Designing a minibinder against a Catenulispora acetyltransferase

The target is a GCN5-related N-acetyltransferase from Catenulispora.

Target sequence: MGKVSYRYAHIEDLDAPTIYALLRLRQEVFIVEWGSSHLDIDGRDTEPSSVHLWAERDGDVLAAVRVVQESDDTLRIERLATRFGARGRGIAGRLLDYAVKMAGERRLLIDVPTALEPWAERFGFARAGDPFIAEGVQQVTMTH

Starting binder sequence: EIKYEEAVPLVFDPDFREAVREMVKGEEEVEIGNFSIRKLREENGVEFYLVEYIDDDGEEREVYVAVKNNSYILEDDD

Predicted complex (target, then binder):
Amino acid sequence: MGKVSYRYAHIEDLDAPTIYALLRLRQEVFIVEWGSSHLDIDGRDTEPSSVHLWAERDGDVLAAVRVVQESDDTLRIERLATRFGARGRGIAGRLLDYAVKMAGERRLLIDVPTALEPWAERFGFARAGDPFIAEGVQQVTMTH
Amino acid sequence: EIKYEEAVPLVFDPDFREAVREMVKGEEEVEIGNFSIRKLREENGVEFYLVEYIDDDGEEREVYVAVKNNSYILEDDD
Repeated sequence: MGKVSYRYAHIEDLDAPTIYALLRLRQEVFIVEWGSSHLDIDGRDTEPSSVHLWAERDGDVLAAVRVVQESDDTLRIERLATRFGARGRGIAGRLLDYAVKMAGERRLLIDVPTALEPWAERFGFARAGDPFIAEGVQQVTMTH
Repeated sequence: EIKYEEAVPLVFDPDFREAVREMVKGEEEVEIGNFSIRKLREENGVEFYLVEYIDDDGEEREVYVAVKNNSYILEDDD
């Protein structure tokens, strides 16, 4: 049994099988499982500054997240997805920790369901606005 | 393993990014901008680099990078 490996790369350094696997995982989680009707592949995956960060085991992607540039001094975490069978193992939290380190002195934003706000606070995020409804789920923007 | 994590903030530096791309092409040592990168070893398809640079405070820094298939590896404790 292989260990979980954490990887990251800019979009231009990813090969087609890896990009496909990252996007397939997001489709499984957001579209198939969650039933979202919003456009998941929104053109930001291929921005030159985008960084894809993921966890894998034996060549299988278990979790993925996208870090995109919001402005010169602000990054945003988006599209955090964990495969159903890989949840409860701290993998998403490790991805969040790495994204925080990646941001350095820059501000880092994430929108989370309000039910997950206490979880995000454990990684140093704080509420940055009033809750709002998106895709039928109450969410809140948090900042690091 | 914590050493590879120390390089993570450099990912958005254009000179660092370019230097690593040259190393991946097979260079033994690259100097671009503020960065000097040297290949330490290669093991099981993973290339290990030493990255030396001078930070904004003027202090010399050393960080380690591991690359496989053009992507960075954050943890390397098997």

All structures and binding outcomes here are computed predictions, and none has been measured in the lab.

What does R17A+I73T do to the starting binder? It is predicted to destabilize the complex greatly, leaving no reliable pose. R17, in the binder's second helix, lies against the target's H10, forms a salt bridge with E12 and hydrogen bonds to the P48 backbone. I73, in the binder's fifth strand, rests on target R7. Alanine gives up charge and reach, and threonine offers less nonpolar surface, so either could be responsible. The starting design remains the baseline, the best so far.

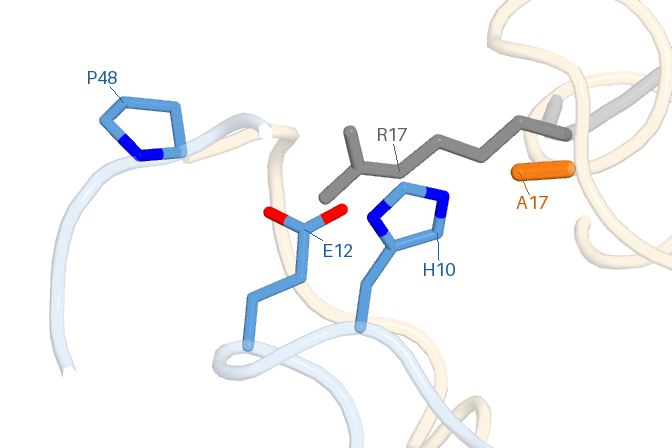
R17A laid onto the earlier pose near target H10, E12 and P48, with the old side chain gray, the new one orange and target residues blue. These views use one predicted model apiece and draw its polar contacts as dashes; a bond that most other predictions lack is treated as absent in the text.

How does S71R+D77P fare? This step is also predicted to destabilize the complex severely, and the binder finds no dependable placement. Its S71, in the fifth strand, sits against target W54, where arginine may be too long. D77, in the tail, only grazes target K3, but proline could restrict the backbone there. Neither mutation is kept.

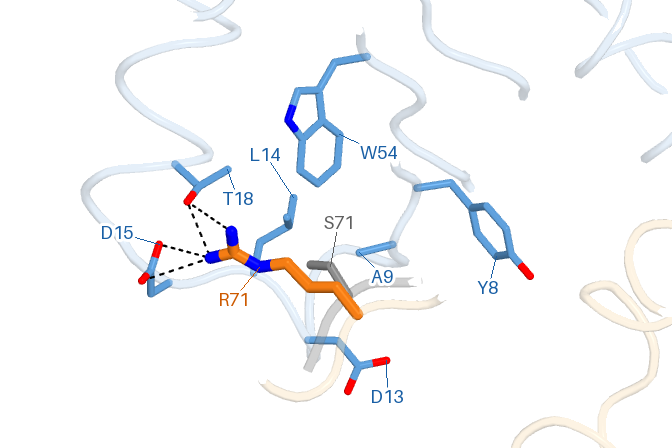
S71R with nearby target residues, including A9, D13 and W54.

What about F12W+R17K? Predicted stability is essentially unchanged. F12, in the binder's first helix, nestles among the target's H10, V51, L75, M102 and R106. Tryptophan trades H10 for V67 and hydrogen bonds to the M102 backbone. Binder K17 keeps the contacts with target H10 and E12 but loses the bond to P48. A gain and a loss may cancel, or both mutations may be neutral. The baseline stays.

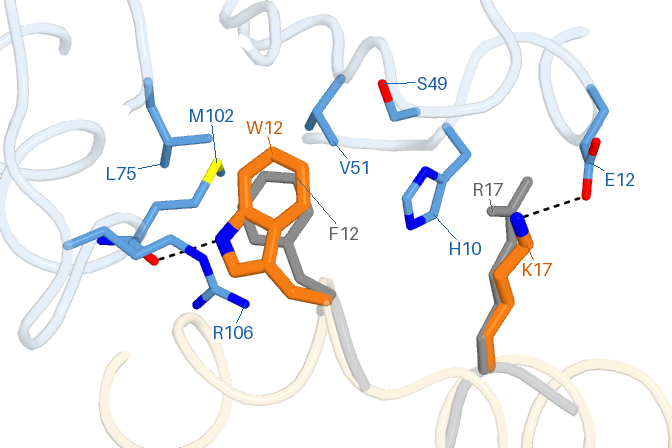
F12W and R17K with target residues including H10, E12, V51 and M102.

What follows from F12Y+N70K? A large destabilization is predicted, with no trustworthy pose. Tyrosine adds a hydroxyl to the binder ring in that mostly nonpolar pocket, while lysine lengthens a loop residue that touches target D13. Opposite charges might seem a good match, but being close does not guarantee a salt bridge. The pair is discarded.

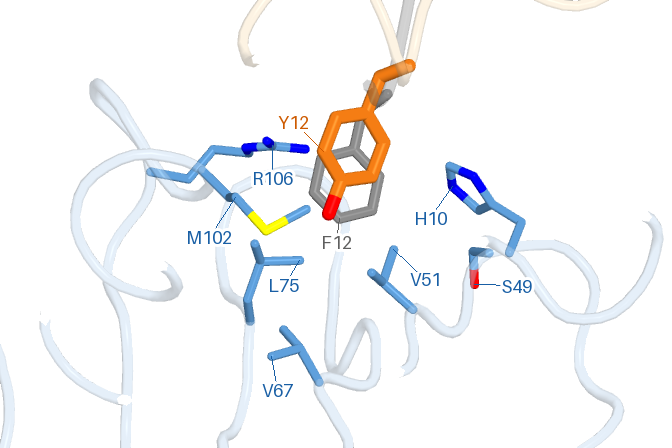
F12Y among target residues including V51, L75, M102 and R106.

And F12Y+L74I? This pair is predicted to stabilize the complex greatly, and it becomes the baseline. Binder Y12 keeps the pocket contacts except target H10. In the fifth strand, I74 makes the same contacts as leucine, a backbone hydrogen bond with target Y6 and packing against Y6, Y8 and Y98. Elsewhere, binder R17 gains a salt bridge to target D13 and S71 a hydrogen bond to target R7, while V8 leaves target K101.

Isoleucine branches close to the backbone and favors strands, so it may steady the pairing with the target, though the contacts alone do not explain so large a gain. Tyrosine is evidently acceptable here, suggesting that the previous step suffered from N70K or from lacking I74.

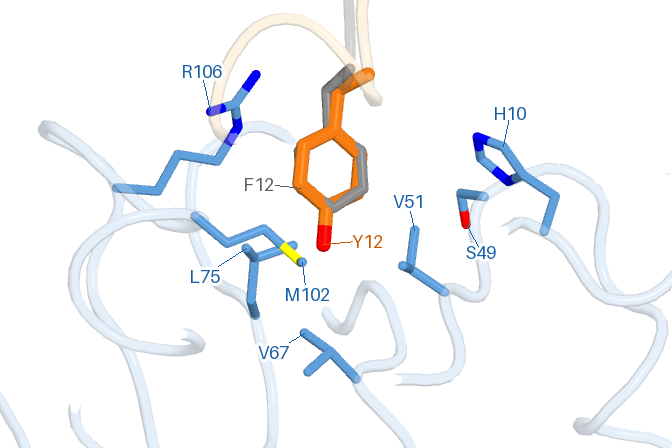
F12Y with target residues including H10, V51, L75 and M102.

Where does V8E+Y12I lead? It is predicted to destabilize the complex sharply, and no clear pose emerges. V8, in the binder's first helix, lies on target Y8 and M102, a greasy surface that would poorly accommodate a charge. Isoleucine at binder position 12 probably fills less of the pocket than a ring does. Both mutations are dropped.

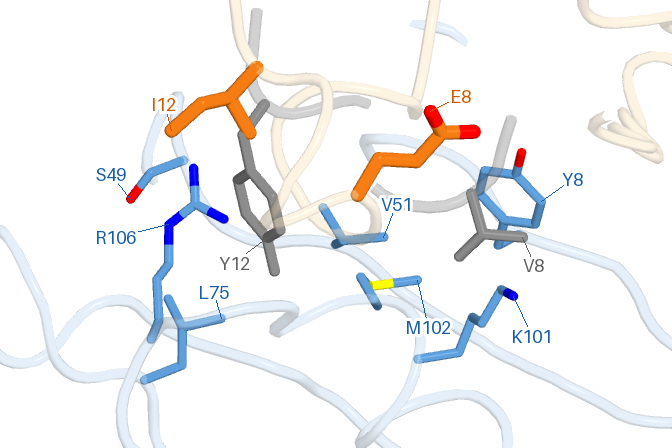
Y12I and V8E laid onto the earlier pose near target Y8, V51, L75 and M102.

What happens with S71Y+I74G? The prediction is a heavily destabilized complex without a credible pose. Tyrosine may crowd the spot where binder S71 meets target R7 and W54. Glycine removes the side chain covering target Y6, Y8 and Y98 and probably loosens the binder's strand. The baseline is unchanged.

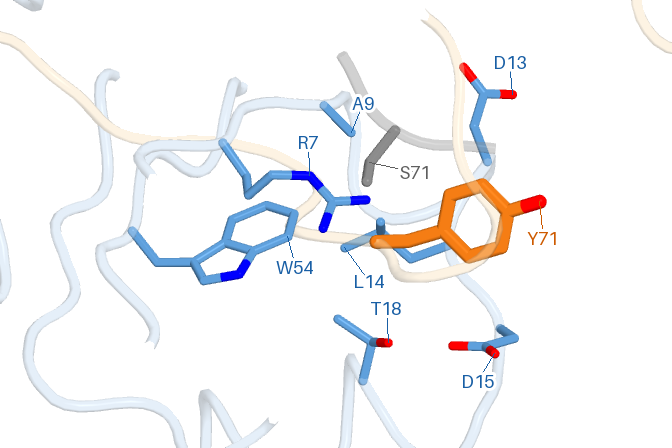
S71Y laid onto the earlier pose near target R7, D13 and W54.

What is the effect of Y12W+S71V? Together they are predicted to stabilize the complex, and both are carried forward. Binder W12 keeps tyrosine's contacts, reaches target V67 and hydrogen bonds to the M102 backbone. Binder V71 replaces serine's hydrogen bond to target R7 with packing against it, and still touches W54.

Binder N70 regains contact with target D13, but R17 loses its salt bridge there, and binder K68 and Y72 lose their backbone bonds to target R7. Better nonpolar packing plausibly outweighs these losses. Since tryptophan brought no net gain alongside R17K, it cannot take the credit alone.

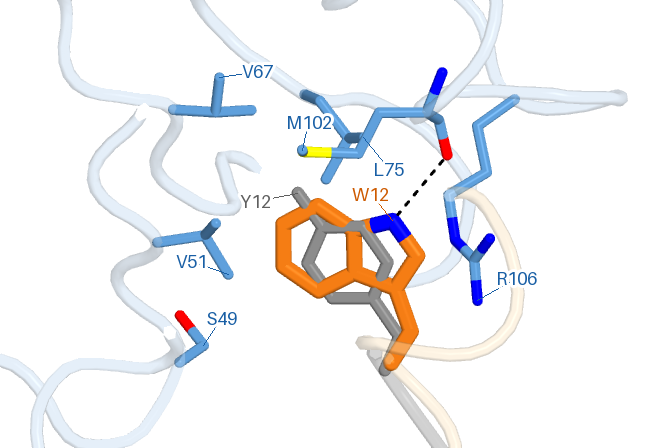
Y12W with target residues including V51, V67, L75 and M102.

How does W12F+I74L compare? Restoring these starting residues is predicted to destabilize the complex substantially, so the baseline holds. Binder F12 exchanges target V67 and the M102 hydrogen bond for H10, L74 touches the same residues as isoleucine, and R17 regains its bond to target P48. Such modest changes hardly explain the drop. This variant is the starting design plus S71V, so valine alone seems insufficient.

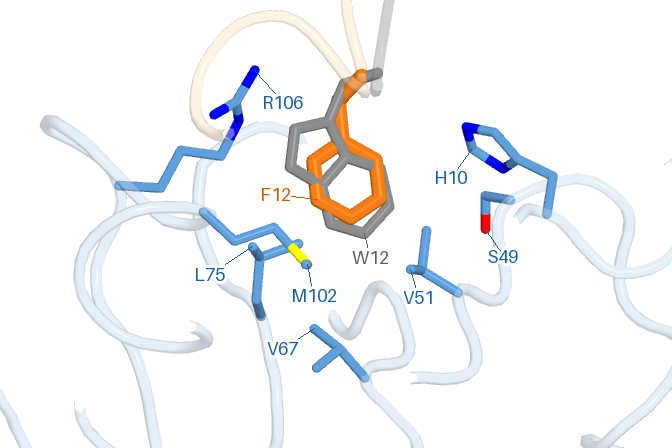
W12F with target residues including H10, V51, V67 and M102.

What comes of R17N+R21Y? Strong destabilization is predicted, with no convincing pose. Binder R17 now touches only target H10, but R21, in the same helix, forms salt bridges with target E12 and D13. Removing both positive charges probably leaves this acidic patch poorly matched. The arginines stay.

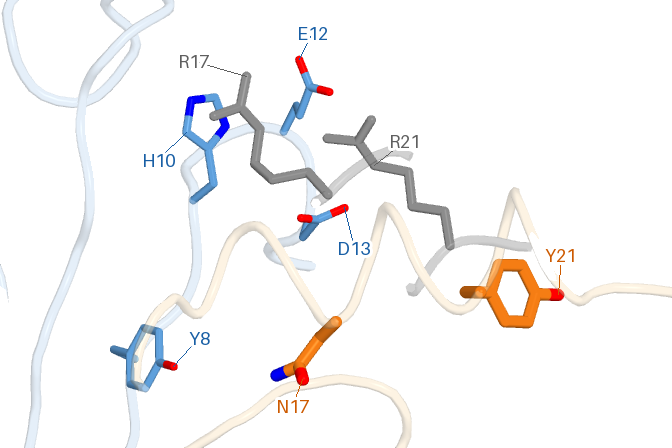
R17N and R21Y laid onto the earlier pose near target H10, E12 and D13.

And W12F+V71S? It is predicted to destabilize the complex, though less than W12F+I74L, and is set aside. Binder F12 loses target R106 and the M102 hydrogen bond, S71 no longer lies against target R7, and E5 leaves target Y98. Hydrogen bonds return from binder R17 to target P48 and from K68 and Y72 to target R7, apparently without compensating. This variant is the starting design plus L74I, and it trails the baseline by less than the start does, which suggests that isoleucine helps in itself.

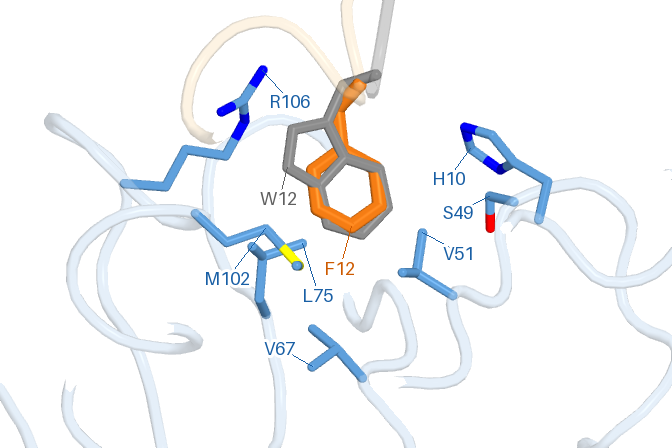
W12F beside target V51, V67, L75, M102 and R106.

What does Y72D+I74L bring? The complex is predicted to be greatly destabilized, its pose unresolved. Binder Y72 pairs backbone to backbone with target Y8 and also packs against it. Aspartate removes the ring and suits strands poorly, while leucine undoes a likely gain. Neither is retained.

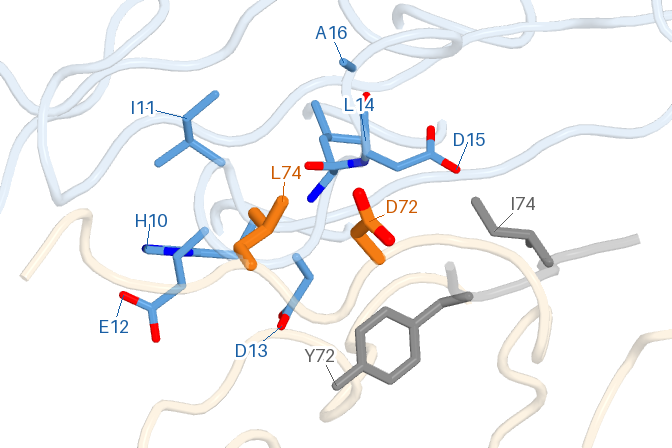
I74L and Y72D laid onto the earlier pose, with target residues H10 through A16.

How about Y72A+D78S? Again a large destabilization is predicted, and no pose is well supported. Binder D78, at the chain's end, has only a glancing contact with target K3, so losing the Y72 ring from target Y8 is the likelier cause. Alanine could still form backbone bonds, hinting that these alone are not enough. The baseline stands.

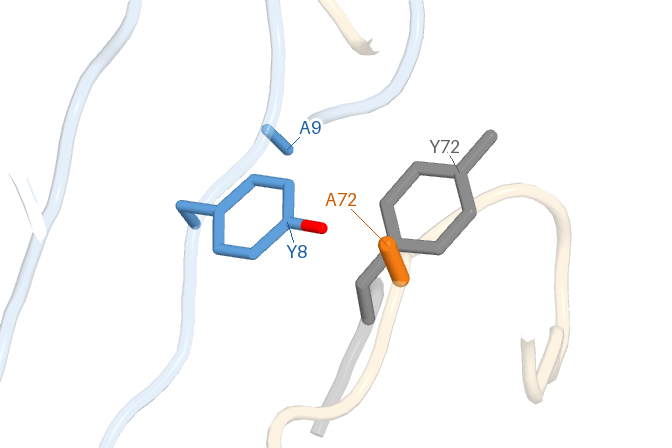
Y72A beside target Y8 and A9.

What results from R21K+I74T? The pair is predicted to destabilize the complex and is not adopted. Binder K21 keeps the salt bridge to target E12 but loses D13. T74 retains the backbone pairing and adds hydrogen bonds to the target's Y6 backbone and Y98, yet stops packing on Y6, and binder E5 again leaves Y98. Threonine's branched shape may preserve the strand while its hydroxyl serves this aromatic surface less well, though lysine could equally explain the decline.

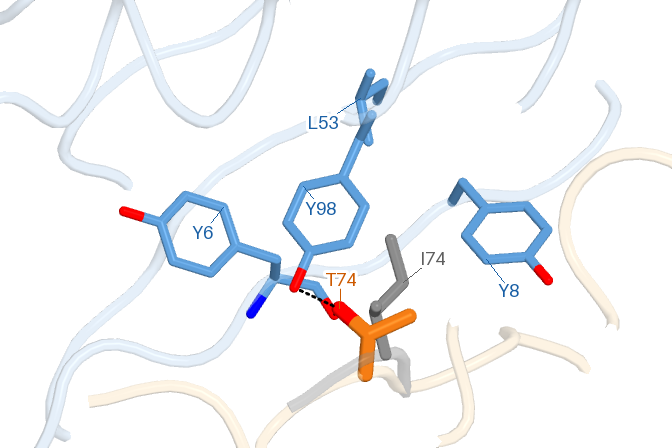
I74T with target Y6, Y8, L53 and Y98.

What does P9D+I73N do? It is predicted to destabilize the complex severely, and the pose becomes uncertain. Binder P9, in the first helix, rests on target K101, and I73 on target R7. Both replacements are polar and may lose packing against the hydrocarbon stems of those side chains, while asparagine is also a weaker strand former. Both are left behind.

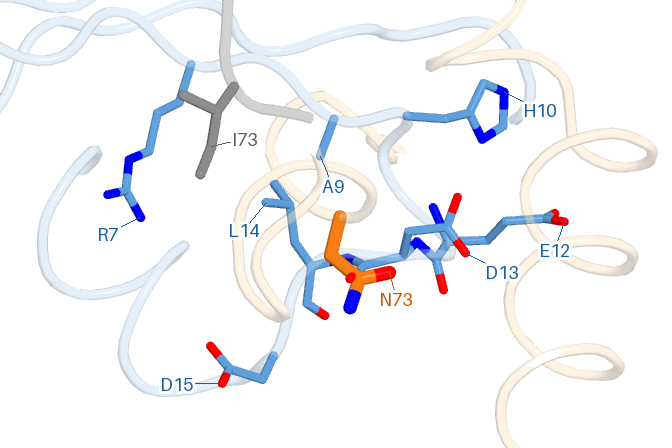
I73N laid onto the earlier pose near target R7, A9 and H10.

And what of E5R+R21Y? A large destabilization is predicted, so the baseline is kept. E5, in the binder's first helix, lies on target Y98 and K101, whereas R5 only brushes Y98, perhaps repelled by the lysine. Binder Y21 hydrogen bonds to target E12 and D13 and packs on D13, but cannot form arginine's salt bridges. Both mutations plausibly cost some charge matching.

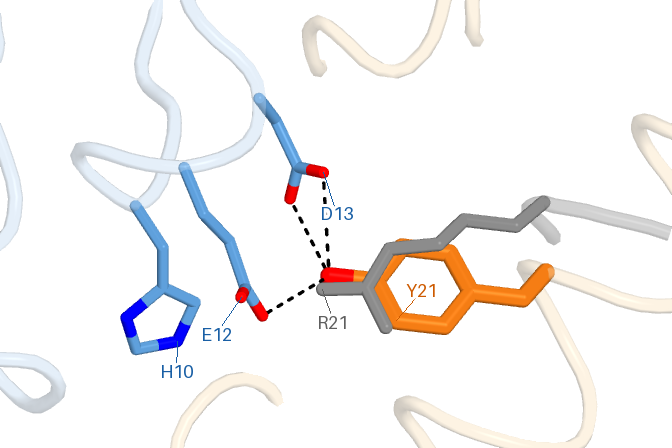
R21Y with target H10, E12 and D13.

The best design overall carries F12W+S71V+L74I and is predicted to form a far more stable complex than the starting binder, with a confidently modelled interface.

Final binder sequence: EIKYEEAVPLVWDPDFREAVREMVKGEEEVEIGNFSIRKLREENGVEFYLVEYIDDDGEEREVYVAVKNNVYIIEDDD

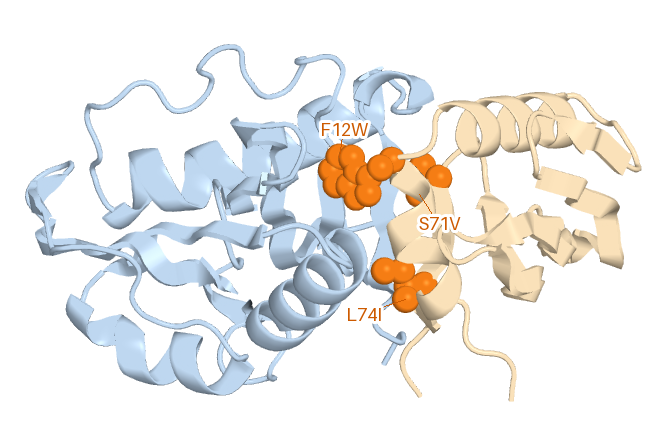
The final complex, with the target pale blue, the binder pale orange and side chains that differ from the start as orange spheres.

What, then, does this target want from a binder? Because the mutations came in pairs, preferences at single positions remain inferences. The predictions favor a binder strand that pairs with the target's backbone at Y6 and Y8 and covers the adjacent side chains. That means compact valine at 71 against target R7 and W54, an aromatic ring at 72 against Y8, and isoleucines at 73 against R7 and at 74 against Y6, Y8 and Y98. Binder E75 adds a salt bridge to target R94.

On the binder's helices, they favor a large aromatic at 12 for the target's V51, V67, L75 and M102 pocket, with tryptophan in the best combination. They also favor keeping nonpolar residues at 8 and 9, glutamate at 5 near target K101, a long basic residue at 17, and arginine at 21 facing target E12 and D13. They disfavor designs that put bulk at 71, place small or polar residues at 72 through 74, add charge at 8 or 9, or remove the positive charge facing the acidic patch.